Client: The target is a hemerythrin-like domain-containing protein from Sulfolobales: MIIDPISLLKFEHSILRVRFQMIKECLNIELGWKMLENTHYFIVNWHAKIEDKYVFPVLEKMGINVKPLSNDHLLIEKYGNSVLKERRKDWAERYIRIVIDHNLNEEKIFPKEIERDILKDIITDMRNFSGYFEFTGLSEYDLYYSD

The starting binder is: QPIPEELEDYLQQFNRAILRFLWFTPDDNDDFFDDFLAFVDEFSDDFDSDDSDLIDFYDDDVNEFFIILVKEFFELNRIVLKIIRDYIKDEEDQ

Here is the predicted structure of the unmutated complex.
């Protein structure tokens, strides 16, 4: 059960890591590029945006320098777009490395948790993000925050 | 074009197994999950379940339930990789 924003982001990091392992197995066929495209869309349009909108501002108030991490989000978007356009396997493998290293750097500086009420706002945005539950396999039932 | 429905369903099951694993393990053992994923990746192509290797890796008296979770991970990983390899074979045969 996910009860705070940091646990949610760590879960998302973990499923991304496993998804990338699967993608690397099939970049020689169309399926791998479809999986990479779906994963890149999720990263850019959900995961990174939730971090930029809800998490990084809290970390800045705590005195943590998040600028390198937010700059990484811009790099990941631009480089991933180029990788998907050109479909070079070596570029895709470097993209995957960049995302994994970025996520590990985030986990080194993330506090154990931040204010749990922020999760309510994230869930509201989640309901409006088409395909979140299909991509992650979660339901709102897994995202318990007490009444 | 969407990912094949069968693959998406198993990937969702895999993600739910990750959730259970993270819920079962303490939060301050993030390195443990990284080590576990490296172990799973090492055995992904030729995985035959070997309970003695799993028991030695996890020196813990609550091994029965945890071993069930770990076996679920290996089985789902094997199923997903088999589906992917079948897609690769189909494309190569064309």
């Amino acid at each position: 059960m996910i009860i705070d924003p940091i646990s949610l982001l760590k879960f998302e990091h973990s499923i991304l890591r496993v998804r990338f392992q699967m993608i690397k197995e099939c970049l020689n066929i169309e399926l791998g590029w479809k999986m990479l495209e779906n994963t890149h869309y999720f990263i850019v349009n959900w995961h990174a945006k939730i971090e930029d909108k809800y998490v990084f501002p809290v970390l800045e108030k705590m005195g943590i320098n998040v600028k390198p991490l937010s700059n990484d989000h811009l790099l990941i978007e631009k480089y991933g777009n180029s990788v998907l356009k050109e479909r070079r396997k070596d570029w895709a493998e470097r993209y995957i490395r960049i995302v994994i290293d970025h996520n590990l750097n985030e986990e080194k500086i993330f506090p154990k948790e931040i204010e749990r009420d922020i999760l309510k706002d994230i869930i509201t945005d989640m309901r409006n993000f088409s395909g979140y539950f299909e991509f992650t396999g979660l339901s709102e039932y897994d995202l318990y925050y007490s009444d | 074009q969407p990912i094949p429905e069968e693959l998406e369903d198993y990937l969702q099951q895999f993600n739910r197994a990750i959730l259970r694993f993270l819920w079962f393990t303490p939060d301050d053992n993030d390195d443990f999950f990284d080590d576990f994923l490296a172990f799973v990746d090492e055995f992904s192509d030729d995985f035959d379940s070997d309970d003695s290797d799993l028991i030695d890796f996890y020196d813990d008296d609550v091994n029965e339930f945890f071993i069930i979770l770990v076996k679920e991970f290996f089985e789902l990983n094997r199923i997903v990789l088999k589906i992917i390899r079948d897609y690769i074979k189909d494309e190569e045969d064309q």

Consultant: All structures and changes in binding here are computed, not measured.

Client: Judge the binder mutation Pro4→Leu, at a loop residue resting on the target's Leu31. Does predicted binding drop?

Consultant: Yes, sharply, and no reliable bound structure emerges. Proline restricts the backbone, so it may hold this loop in a shape that leucine cannot maintain.

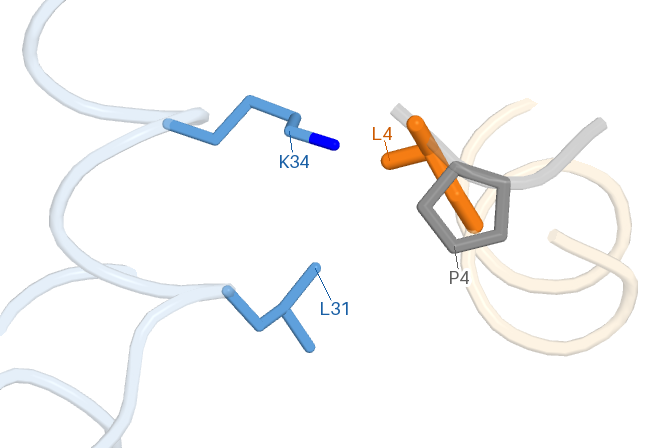
Pro4→Leu near the target's Leu31 and Lys34, with the old side chain gray, the new one orange and target residues blue. Only one of the repeated predictions is pictured each time, with dashes for its possible hydrogen bonds; the text counts only contacts that most of the models share.

Client: In the binder's first helix, Arg16 hydrogen-bonds to the backbone of target Gly137 and forms a salt bridge with Asp142. What verdict would you give Arg16→Phe?

Consultant: Very unfavourable; predicted binding plunges, leaving the placement uncertain. Phenylalanine's side chain can make neither polar interaction, which probably explains the loss.

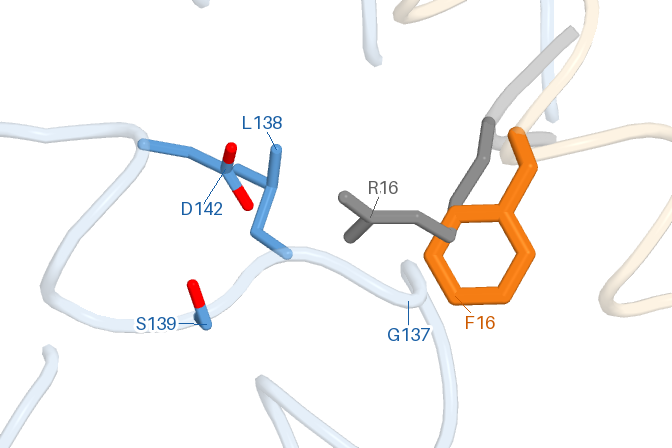
Arg16→Phe near target Gly137, Leu138 and Asp142.

Client: Gln12, in the same helix, hydrogen-bonds to target Glu134's backbone and touches Gly137. Gln12→Tyr: keep or toss?

Consultant: Toss; modelled binding worsens. Tyrosine still touches Gly137 but loses the hydrogen bond, suggesting that glutamine's amide suits this spot better than a ring.

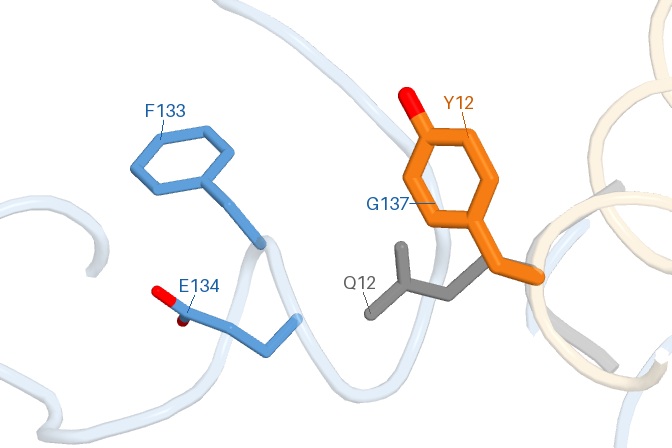
Gln12→Tyr near target Phe133, Glu134 and Gly137.

Client: Asp41, in the binder's second helix, grazes target Gln21. Does Asp41→Glu enhance predicted affinity over the reference, our best design so far?

Consultant: No, it is comparable, so the reference stays. The longer side chain reaches Gln21 properly, but that contact apparently adds little.

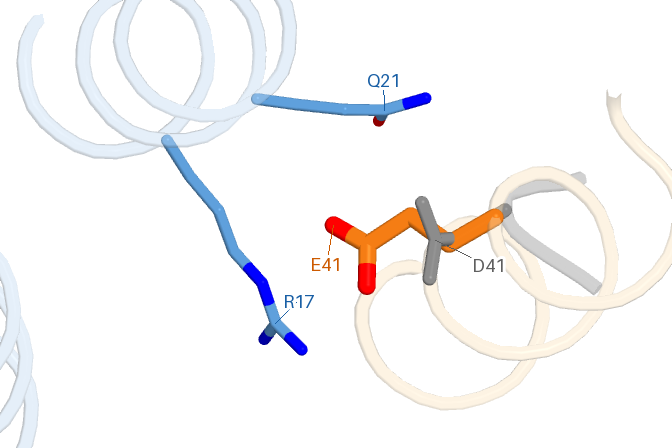
Asp41→Glu near target Arg17 and Gln21.

Client: Leu11, in the first helix, lies against target Arg19. Any binding benefit from Leu11→Ile?

Consultant: None; it is a predicted liability. Isoleucine contacts target Met22 instead, while binder Phe14 loses that residue. Branching next to the backbone may disturb the packing.

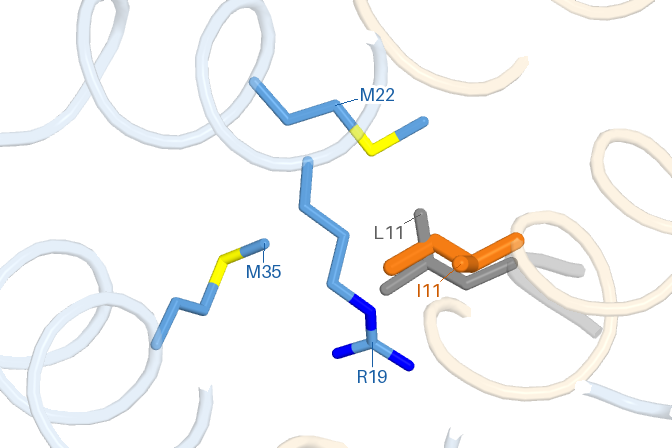
Leu11→Ile near target Arg19, Met22 and Met35.

Client: Judge Pro4→Val with Leu37→Tyr. The proline touches target Leu31; the second-helix leucine touches Arg17 and Val18. Does binding drop?

Consultant: Yes, the prediction falls steeply, with no dependable complex. Losing proline may hurt again, or tyrosine may be too bulky; the pair doesn't separate these possibilities.

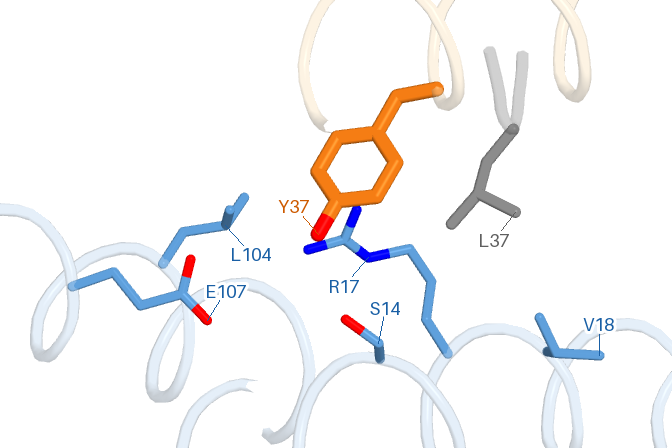
Leu37→Tyr, overlaid on the reference's pose, near target Ser14, Arg17 and Val18.

Client: Val80, in the binder's fourth helix, sits against target Met22. Your verdict on Val80→Ala?

Consultant: Strongly unfavourable; computed binding goes down and the docking becomes uncertain. Alanine is probably too small to fill this hydrophobic spot.

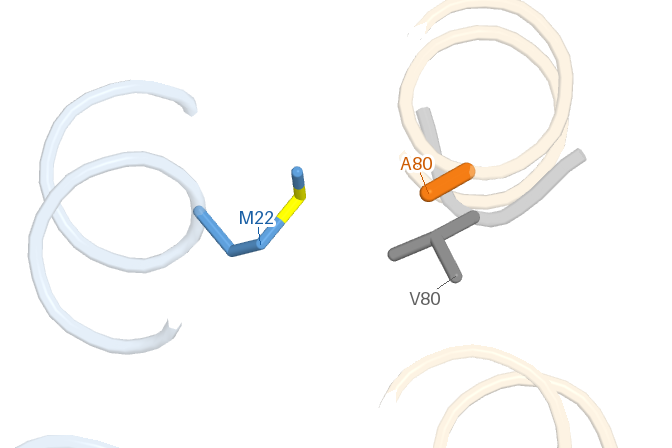
Val80→Ala beside target Met22.

Client: Back to Arg16, with its bonds to target Gly137 and Asp142. Arg16→Ile: keep or toss?

Consultant: Toss; predicted binding is far worse, with no trustworthy pose. Aromatic and aliphatic replacements both fare badly, pointing to a need for arginine's polar tip.

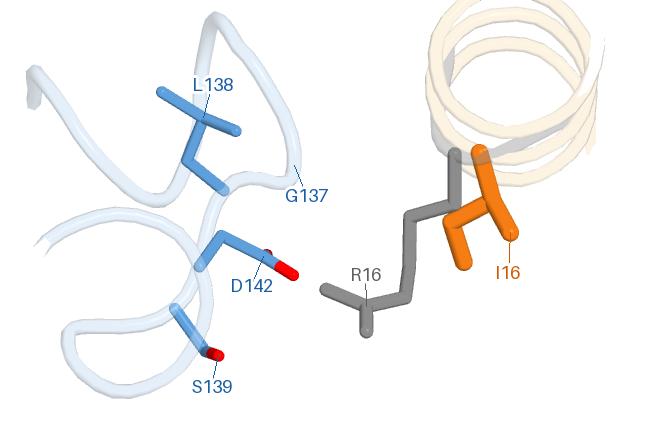
Arg16→Ile near target Gly137, Leu138 and Asp142.

Client: In the first helix, Leu11 touches target Arg19 and Trp23 touches Met1. Does Leu11→Ala with Trp23→Val enhance affinity?

Consultant: No, expected affinity is greatly diminished, and no convincing complex forms. Both mutations remove hydrophobic bulk, so either could be responsible.

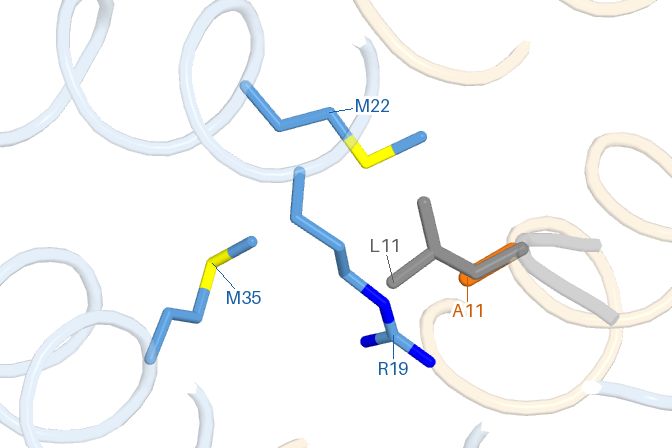
Leu11→Ala near target Arg19, Met22 and Met35.

Client: Loop residue Ile3 contacts target Met35 and Asn38, and first-helix Leu22 contacts Phe11. Any benefit from Ile3→Ser with Leu22→Phe?

Consultant: None; together they are a severe predicted liability, with no reliable placement. Serine gives up hydrophobic surface and phenylalanine may crowd the interface, but neither is tested alone.

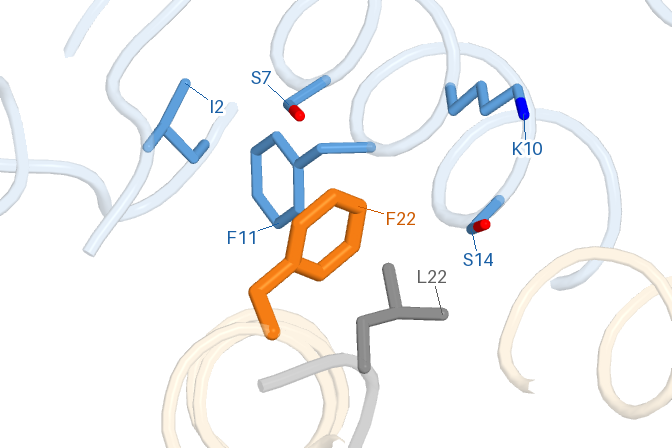
Leu22→Phe near target Ser7, Lys10, Phe11 and Ser14.

Client: Judge Ile3→Val alone, at that same contact with target Met35 and Asn38. Does binding drop?

Consultant: Yes, heavily in the model. Valine keeps Met35 and trades Asn38 for Lys34. That modest shift doesn't explain so large a loss.

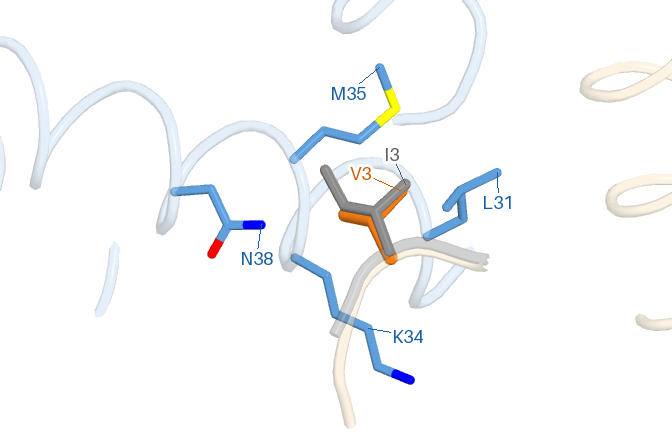
Ile3→Val near target Lys34, Met35 and Asn38.

Client: Asp45, in the second helix, has no consistent target contact. What is your verdict on Asp45→Glu?

Consultant: Favourable; predicted binding goes up, making this the reference. Glutamate has no consistent contact either. Elsewhere, binder Ile18 gains target Ser14 and binder Ile3 loses Asn38, but weaker mutants show those shifts too. Glutamate's greater preference for helices may help.

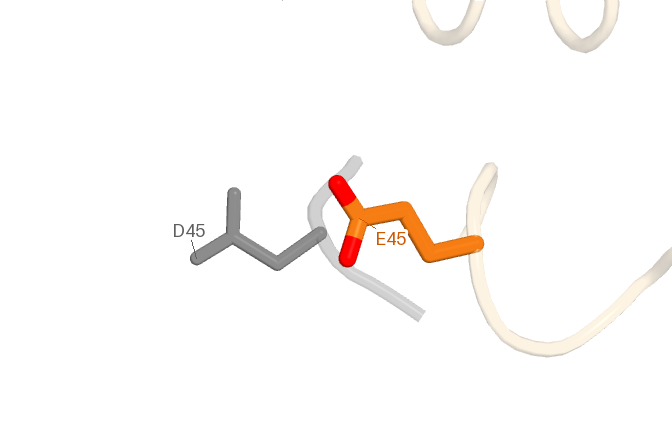
Asp45→Glu, with the earlier binder overlaid on the mutant's pose and no target residue near enough to draw.

Client: Asp30, also in the second helix, lies against target Glu107, another negative charge. Asp30→Met: keep or toss?

Consultant: Keep; modelled binding improves, and the reference now carries Glu45 and Met30. Methionine nestles against target Lys10 and Glu107, probably relieving repulsion while covering their aliphatic stems.

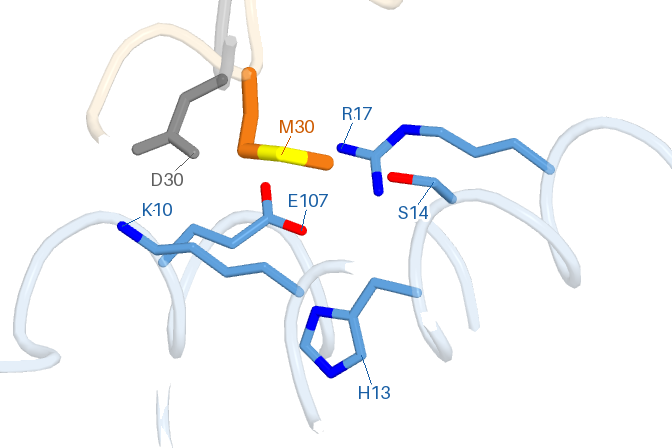
Asp30→Met near target Lys10, His13 and Glu107.

Client: Binder Leu22 touches target Phe11, and binder Val80 touches target Met22. Does Leu22→Phe with Val80→Met enhance affinity over the reference?

Consultant: No, predicted affinity is much diminished. Phenylalanine spreads across target Lys10, Phe11 and Ser14, and methionine keeps target Met22, but binder Phe14 loses it. Added bulk may disrupt the fit, though neither mutation can be singled out.

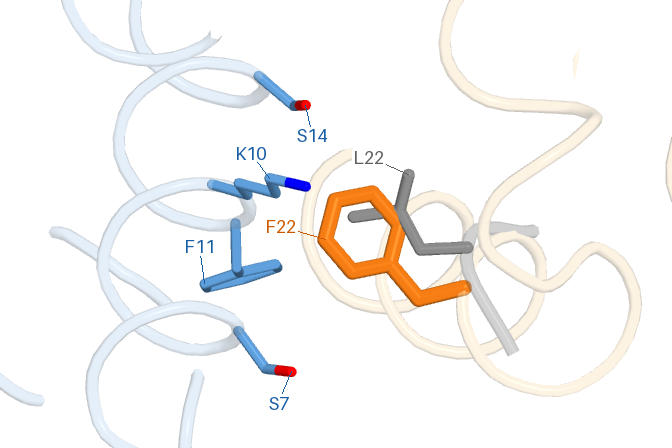
Leu22→Phe near target Ser7, Lys10, Phe11 and Ser14.

Client: Any benefit from Leu22→Gln with Asp28→Glu? The leucine rests on target Phe11, and the loop aspartate only brushes Lys10 and Lys112.

Consultant: Yes, a predicted benefit, and both join the reference. Gln22 keeps the Phe11 contact and hydrogen-bonds to the backbone of target Ser7 and Phe11. Glu28's backbone bonds to target Lys10, while binder Met30 shifts onto His13 and Leu104. The new hydrogen bonds plausibly help, but the credit belongs to the pair.

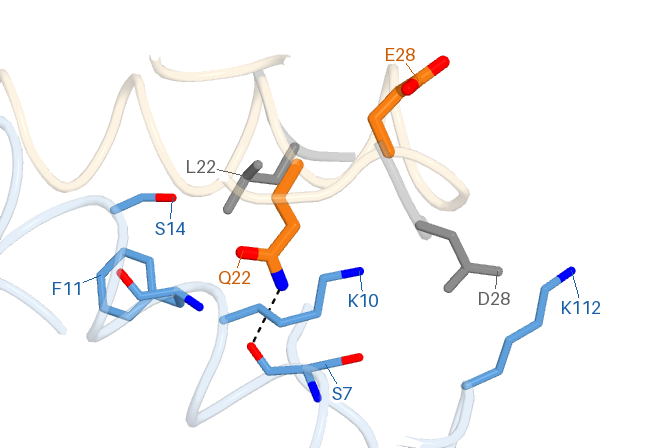
Leu22→Gln and Asp28→Glu near target Ser7, Lys10, Phe11 and Lys112.

Client: Judge Pro26→Glu with Asp41→Glu. The loop proline skims target Lys10, and the aspartate skims Gln21. Does binding drop?

Consultant: Yes, it drops in the prediction. Glu41 reaches Gln21, but Glu26 finds no lasting partner, and binder residues 27 to 29 lose their contacts with target Lys112, Lys10 and Glu107. Since Asp41→Glu is neutral in the starting design, a loop loosened by losing proline is the likelier cause.

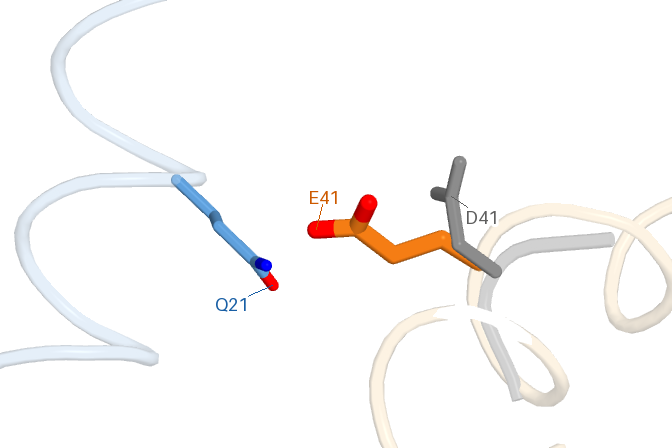
Asp41→Glu beside target Gln21.

Client: Which design is best overall?

Consultant: The one combining Leu22→Gln, Asp28→Glu, Asp30→Met and Asp45→Glu, predicted to bind far better than the start: QPIPEELEDYLQQFNRAILRFQWFTPDENMDFFDDFLAFVDEFSEDFDSDDSDLIDFYDDDVNEFFIILVKEFFELNRIVLKIIRDYIKDEEDQ

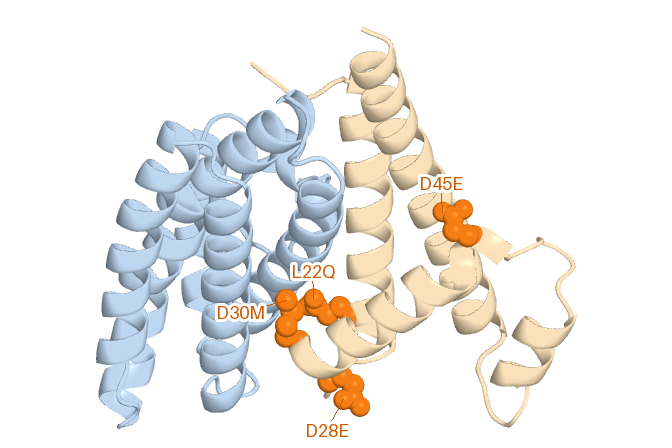
The final complex, with the target pale blue, the binder pale orange and the mutated side chains as orange spheres.

Client: What does this target want from a binder?

Consultant: The predictions favor a closely fitted hydrophobic face. Binder Phe14, Ile18, Leu19, Phe33 and Leu37 cover target Phe11, Ile15 and Val18, though their individual contributions are untested. Binder Val80 meets target Met22, Leu11 meets Arg19, and Ile3 and Pro4 meet Met35 and Leu31. Even conservative swaps at positions 3 and 11 are disfavored.

Around that face, the predictions favor polar side chains that reach the target's backbone: Gln12 to Glu134, Arg16 to Gly137, and Gln22, introduced alongside Glu28, to Ser7 and Phe11. They also prefer uncharged methionine at binder position 30 and glutamate at 45.

Avoid an acid beside target Glu107, hydrophobic replacements for binder Arg16, shrinking Val80 and replacing Pro4. Be wary of losing Pro26 or putting phenylalanine at 22, although that evidence comes only from paired mutations.